Scientist: The target is a cell wall hydrolase from Pseudomonadota: MRLRWIATSLLALTLTNPTFAAEQQRQADKAIEKAETLEQKAVEQGSPPNASRSETITKTEVQAVDPAGEAPLDDAITCLARTIYWEAKGQAVDQMEAVANVVMNRLQTDDFPRSVCEVVKQGSETGSCQFSWWCDGRPDSVQEEVPYTQAKEVARRALNGQLKDHTDGALFFHDRNVSPSWAKTFKRTHRAGDFLFYKPRE

The starting nanobody, numbered sequentially along its chain, is: QWQLVESGGGLVQAGGSLRLSCTASGFTVSNAYMGWYRQTAGNEREWVAFIKIRGSTDYADSVKGRFTISRDNAKNTVYLQMNSLKPEDTAVYYCAALGLSLSATDHWGQGTPVTVSS

Here is the predicted structure of the unmutated complex.
Amino acid sequence: MRLRWIATSLLALTLTNPTFAAEQQRQADKAIEKAETLEQKAVEQGSPPNASRSETITKTEVQAVDPAGEAPLDDAITCLARTIYWEAKGQAVDQMEAVANVVMNRLQTDDFPRSVCEVVKQGSETGSCQFSWWCDGRPDSVQEEVPYTQAKEVARRALNGQLKDHTDGALFFHDRNVSPSWAKTFKRTHRAGDFLFYKPRE
Amino acid sequence: QWQLVESGGGLVQAGGSLRLSCTASGFTVSNAYMGWYRQTAGNEREWVAFIKIRGSTDYADSVKGRFTISRDNAKNTVYLQMNSLKPEDTAVYYCAALGLSLSATDHWGQGTPVTVSS
Repeated sequence: MRLRWIATSLLALTLTNPTFAAEQQRQADKAIEKAETLEQKAVEQGSPPNASRSETITKTEVQAVDPAGEAPLDDAITCLARTIYWEAKGQAVDQMEAVANVVMNRLQTDDFPRSVCEVVKQGSETGSCQFSWWCDGRPDSVQEEVPYTQAKEVARRALNGQLKDHTDGALFFHDRNVSPSWAKTFKRTHRAGDFLFYKPRE
Repeated sequence: QWQLVESGGGLVQAGGSLRLSCTASGFTVSNAYMGWYRQTAGNEREWVAFIKIRGSTDYADSVKGRFTISRDNAKNTVYLQMNSLKPEDTAVYYCAALGLSLSATDHWGQGTPVTVSS
């Protein structure tokens, strides 16, 4: 009895869709590009950008940025989201939104740097890291995924011009457990949890 | 490490003038709101003047027209020119830096005492 030896190679034709990592990188690159455009609009207008639907950052796009929470602070989304995460970590979303409001208010004010990353890094170029979470000598990488996912969503809405300013133009804030003397001079505009928000008088 | 060092205080007759200096190290004074405060015995610190990052200024009503805040970026120094001094200007004067970070805290010099005699 003759068994025929034609091995049918079941070559599974794997149609390679973009891998998860490649698609995630494409979405992240798109988000970063949109964020750059929206950031520039906010600076030029001195107000939240009037973004068209094609210019807005989607939820999928923003979550593709810095998925491990370890990226360098080199794009507006990572800079803003990492700042929201560390300033308001473990707090309610209204505290996250108010922190985002202050960053965006600074960006839109001529007195402050012209990019999100420069705003959040302000003071660091002189070695004065005592004022910044990102250069206090500890790792600044994200430790809690759910709060960082929330921080990126807040950053998305802020950059899209879709986050209401609850702080009435605040440029400064402090934890209620500190008593900065400038707080008596500035106008208190808002409270979110343990945070008190202020702007200079006019 | 950063530092603020005030100088230029002293004893002066009413109607006289003094110039206070505040020299910063460890950060750049033009990257922050810089201010002067003063404290009299038994009272809280009182704001006197601010200079903002782009150089605009603001003053407490009690010193407007008499005091001028300025800065010299090359020397990393903020000044308070105090003219037409009155006995009620007697205080310890403190330099402060604000706006170095989002959650800024107070950063003070040691203070420089000013006494205005009548």

Colleague: All structures and binding changes here are computed predictions, not measurements.

Scientist: What does R54G, in the binder's CDR2, do to the interaction?

Colleague: Nothing notable is predicted, so the starting design remains the incumbent. Arg54's packing against target Asp110 and Asp111 goes, but glycine keeps the backbone hydrogen bond to Asp111, suggesting the side chain is dispensable.

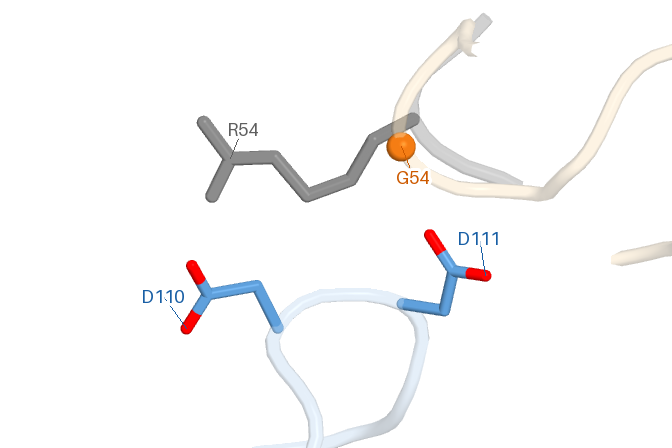
R54G beside target Asp110 and Asp111, with the old side chain gray, the new orange and target residues blue. Throughout, dashed lines are the polar contacts of just the one model drawn; the text counts only contacts that most of the models share.

Scientist: Does the H107I variant, edited in CDR3, hold on more tightly?

Colleague: Seemingly not; its modelled grip is similar, and the incumbent stays. Either side chain rests against target Phe131. Added contacts elsewhere, including binder Trp2 with target Gly123 and Ser128, bring no clear benefit.

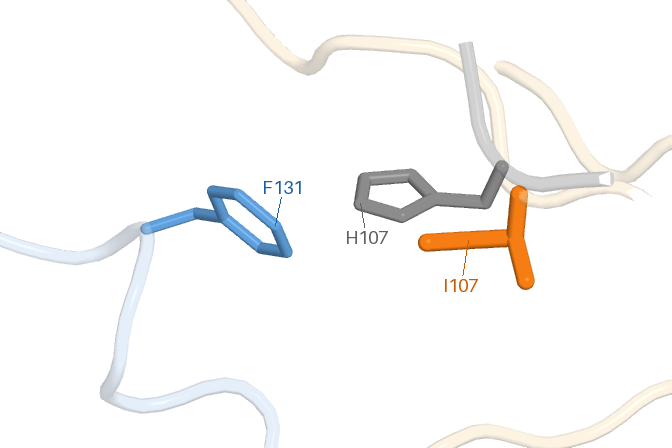
H107I beside target Phe131.

Scientist: Does F50T, in CDR2, improve recognition?

Colleague: No, predicted recognition worsens, so Phe50 stays. Its ring lies against target Thr185 and Phe186, and the smaller, more polar threonine probably cannot cover that patch, though the variant cannot be placed reliably.

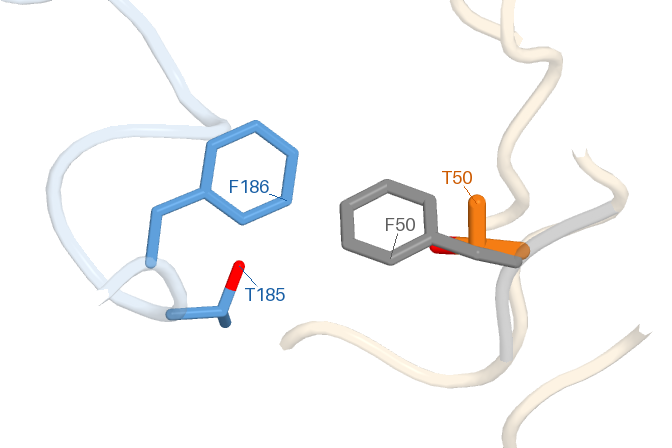
F50T beside target Thr185 and Phe186.

Scientist: Do G26H in CDR1 and A104W in CDR3 together make a better binder?

Colleague: No, it is predicted comparable, and neither is kept. Both positions originally just graze the target. His26 makes a backbone-to-backbone hydrogen bond with target Thr126 and Trp104 meets target Trp182, while binder Phe50 loses target Thr185. Gains and losses may cancel.

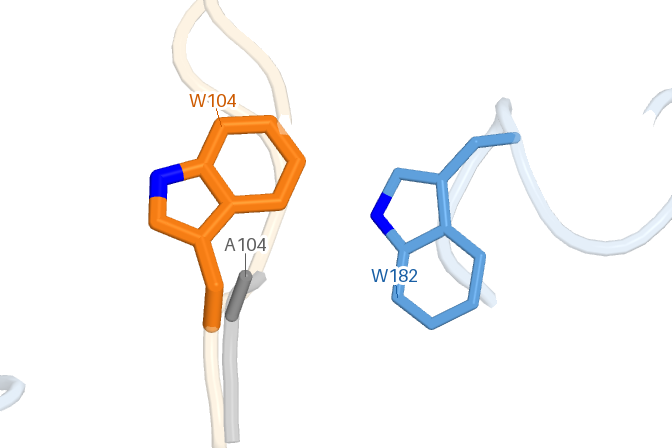
A104W beside target Trp182.

Scientist: What does I53T, in CDR2, do to the interaction?

Colleague: It tightens the predicted interaction, giving a new incumbent. Isoleucine sits against target Asp111 and Phe112. Threonine gives up Phe112 but hydrogen-bonds to both the backbone and side chain of Asp111, so a small hydroxyl group seems to suit this acidic loop. Elsewhere, binder Trp2 and Thr105 gain contact with target Thr126 and Phe131 respectively, while binder Asn31 loses its bond to target Glu125.

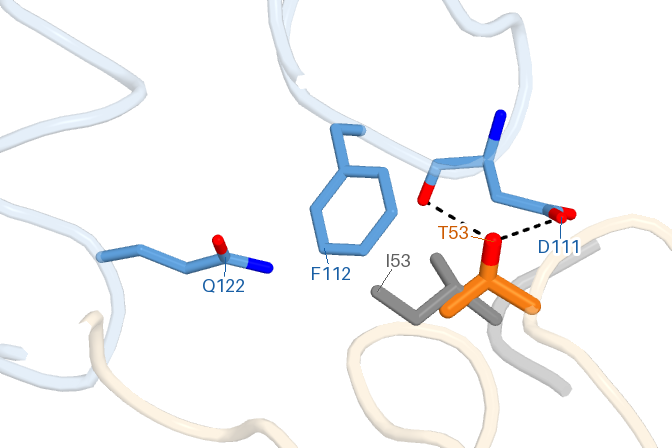
I53T with target Asp111, Phe112 and Gln122.

Scientist: Does adding D58F, also in CDR2, give a tighter hold?

Colleague: Seemingly not; the computed grip loosens, and Asp58 stays. Aspartate forms a salt bridge with target Arg201, whereas phenylalanine leans on target Glu202, probably a poor substitute for paired charges.

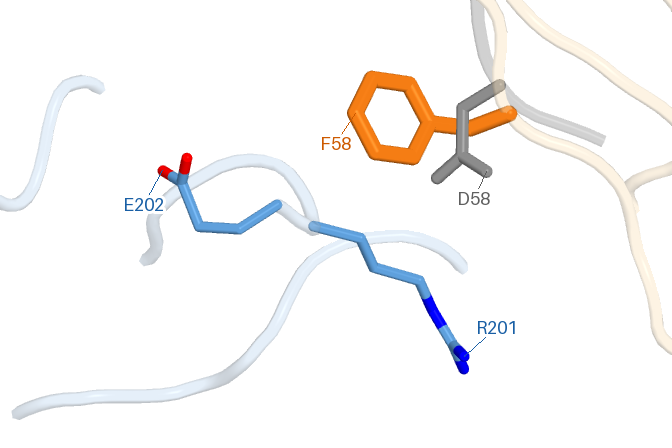
D58F beside target Arg201 and Glu202.

Scientist: Does D106H, in CDR3, improve recognition?

Colleague: No, predicted recognition worsens sharply, and the edit is dropped. Asp106 nestles against target Ser181, hydrogen-bonding to its backbone and side chain. Histidine's ring may fit badly there, but the variant's placement is too uncertain to tell.

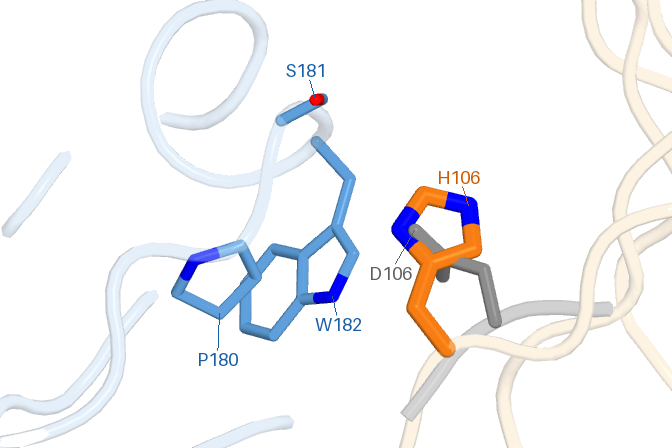
D106H with target Pro180, Ser181 and Trp182.

Scientist: Is the variant with S101A and D106L, both in CDR3, the better binder?

Colleague: Yes, it is predicted far better and becomes the incumbent. Ala101 retains serine's backbone hydrogen bond to target Arg106. Leu106 gives up the hydrogen bonds to target Ser181 and lies against both Ser181 and Trp182, whose aromatic ring plausibly suits a nonpolar neighbor.

Binder Leu98 also gains packing with target Phe172 and Phe186, and binder Leu100 a backbone bond to target Arg106, while binder Tyr33 and Tyr37 lose some packing. This step cannot apportion credit between the edits.

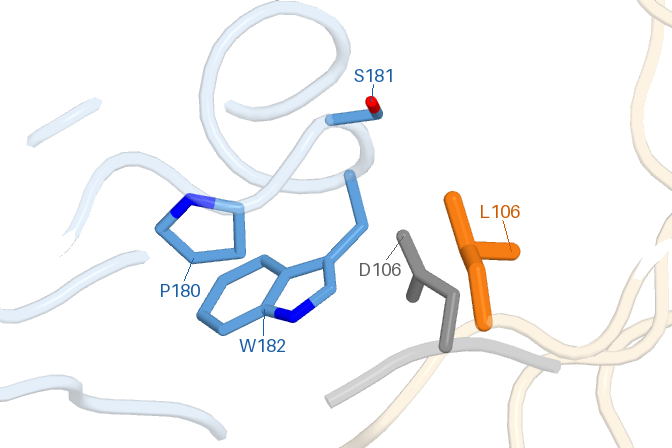
D106L with target Pro180, Ser181 and Trp182.

Scientist: What do Y33L in CDR1 and L102Y in CDR3 do to the interaction?

Colleague: They are predicted to loosen it greatly, so the incumbent stands. Tyr33 hydrogen-bonds to target Asp111 and touches Phe172, while Leu102 tucks against target Val103, Arg106 and Phe173. No dependable arrangement emerges for the variant. Losing the hydroxyl at 33, crowding at 102, or both could be responsible.

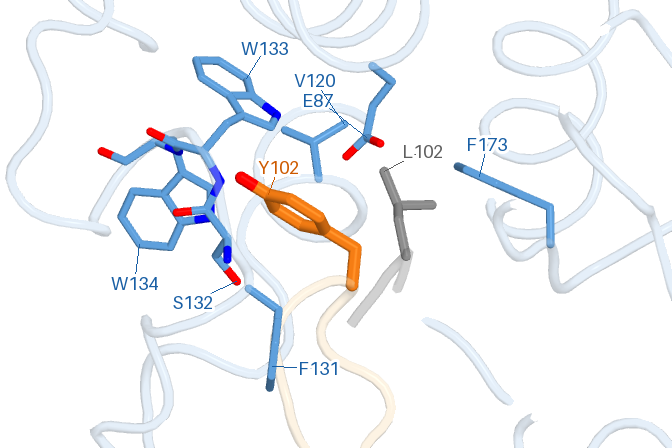
L102Y, overlaid on the incumbent's pose, with target residues including Glu87, Phe131 and Phe173.

Scientist: Does the variant with A101P and L102N, in CDR3, hold on more tightly?

Colleague: Seemingly not; its expected grip is far looser, and both are discarded. Its contacts are uncertain, but proline could distort the backbone that bonds to target Arg106, and asparagine puts a polar group where leucine supplies nonpolar packing.

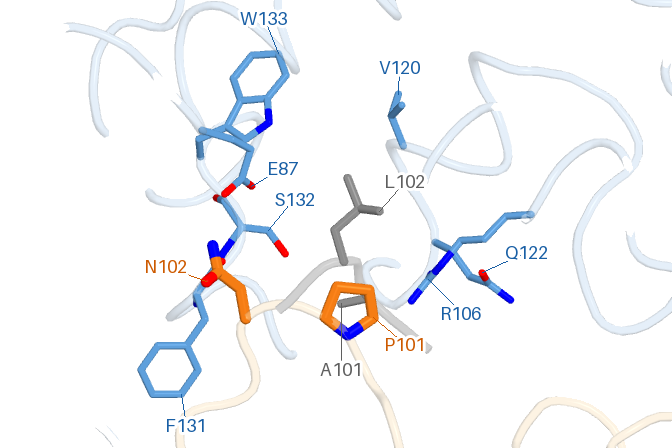
A101P and L102N, overlaid on the incumbent's pose, with target residues including Glu87, Arg106 and Phe131.

Scientist: Does D58G, in CDR2, improve recognition?

Colleague: No, modelled recognition is much worse, so Asp58 remains. The salt bridge to target Arg201 vanishes, and glycine makes no lasting contact. Binder Trp47 also loses Arg201, and binder Phe50 loses target Thr185 and Phe186. Together with D58F, this suggests the charge pair anchors this region.

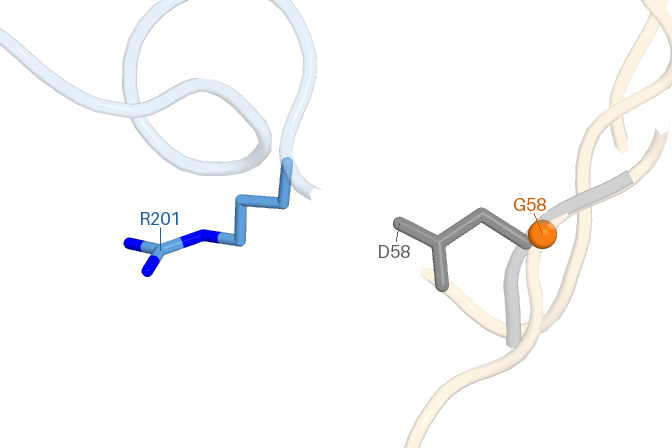
D58G beside target Arg201.

Scientist: Do L102E and L106S, in CDR3, make a better binder?

Colleague: No, it is predicted far worse, and both leucines stay. The variant has no trustworthy placement. Charged glutamate and small, polar serine probably sacrifice the leucines' nonpolar packing, at target Val103 and Phe173 for the first and Trp182 for the second.

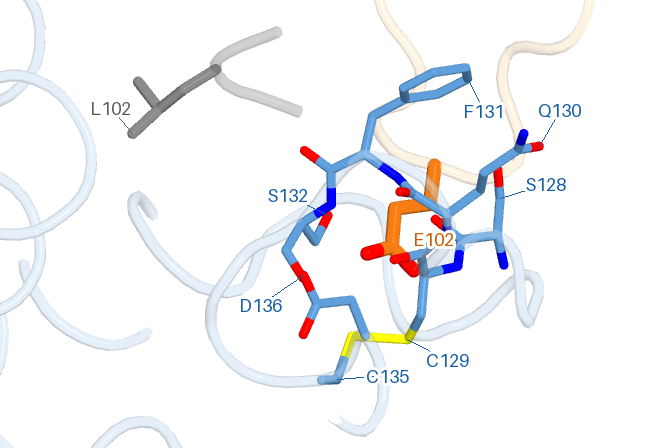
L102E, overlaid on the incumbent's pose, with target residues including Gln130, Phe131 and Asp136.

Scientist: What do K52Q in CDR2 and L102N in CDR3 do to the interaction?

Colleague: They loosen it greatly in the prediction, and neither carries forward. Lys52 lies along target Asp111 and Pro200, so glutamine removes a positive charge near an acid. The new contacts are unresolved. Losing Leu102's packing is again a suspect, although this step does not isolate it.

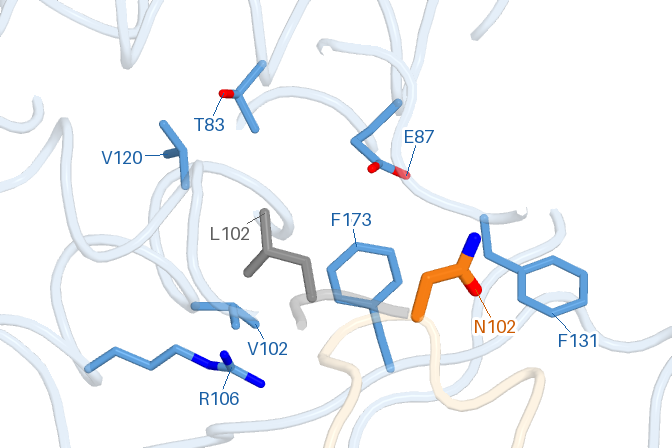
L102N, overlaid on the incumbent's pose, with target residues including Val102, Arg106 and Phe173.

Scientist: Does the A101N variant, in CDR3, hold on more tightly?

Colleague: Seemingly not; its predicted grip is similar, so Ala101 stays. Asparagine keeps the backbone bond to target Arg106 and adds contact with target Ser128, which binder His107 now hydrogen-bonds to. The backbone seems to matter more here than these additions.

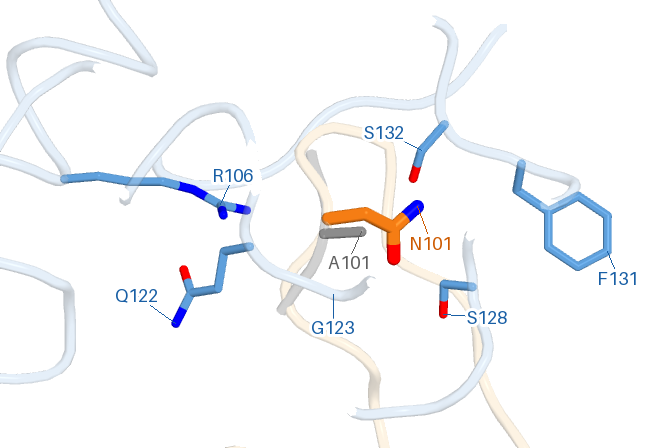
A101N with target residues including Arg106, Ser128 and Phe131.

Scientist: Do L98N and S103I, both in CDR3, improve recognition?

Colleague: No, computed recognition falls steeply, and the incumbent stands. Leu98 sits among target Phe172, Trp182 and Phe186, which asparagine only brushes. Ile103 settles against target Glu87 and Phe173, where serine made little contact, but that apparently cannot offset withdrawing from the aromatic cluster.

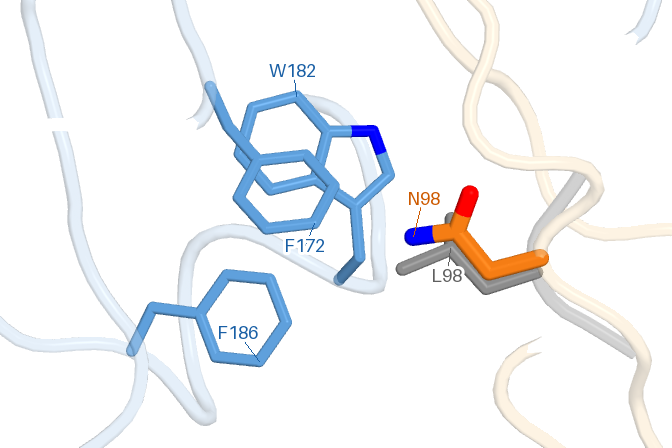
L98N with target Phe172, Trp182 and Phe186.

Scientist: Which design is best overall?

Colleague: The one carrying I53T, S101A and D106L, predicted to bind far better than the start: QWQLVESGGGLVQAGGSLRLSCTASGFTVSNAYMGWYRQTAGNEREWVAFIKTRGSTDYADSVKGRFTISRDNAKNTVYLQMNSLKPEDTAVYYCAALGLALSATLHWGQGTPVTVSS

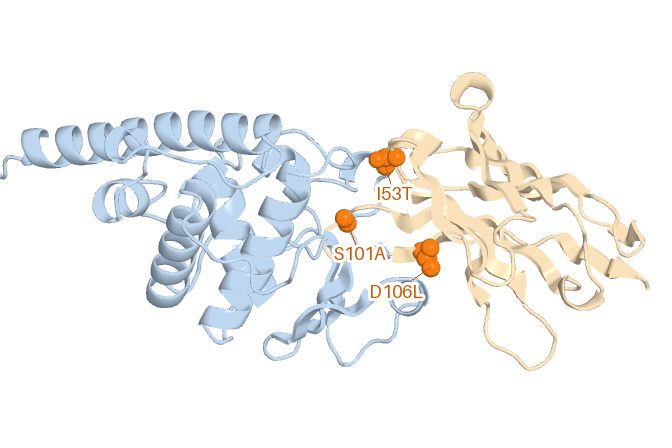
The final complex, with the target pale blue, the binder pale orange and side chains that differ from the start as orange spheres.

Scientist: What does this target want from a binder?

Colleague: The predictions favor nonpolar CDR3 side chains: Leu98 among target Phe172, Trp182 and Phe186, Leu102 against target Val103 and Phe173, and Leu106 beside target Trp182. The evidence for each leucine comes from paired edits. In CDR2, they favor aromatic Phe50 over target Thr185 and Phe186, Thr53's hydroxyl at target Asp111, and acidic Asp58 opposite target Arg201. Binder positions 54 and 101 bond through their backbones and tolerate some variation.

They argue against making those leucines polar, removing the charge at binder position 58, or placing threonine at 50 or histidine at 106. Extra contacts alone do not ensure better predicted binding.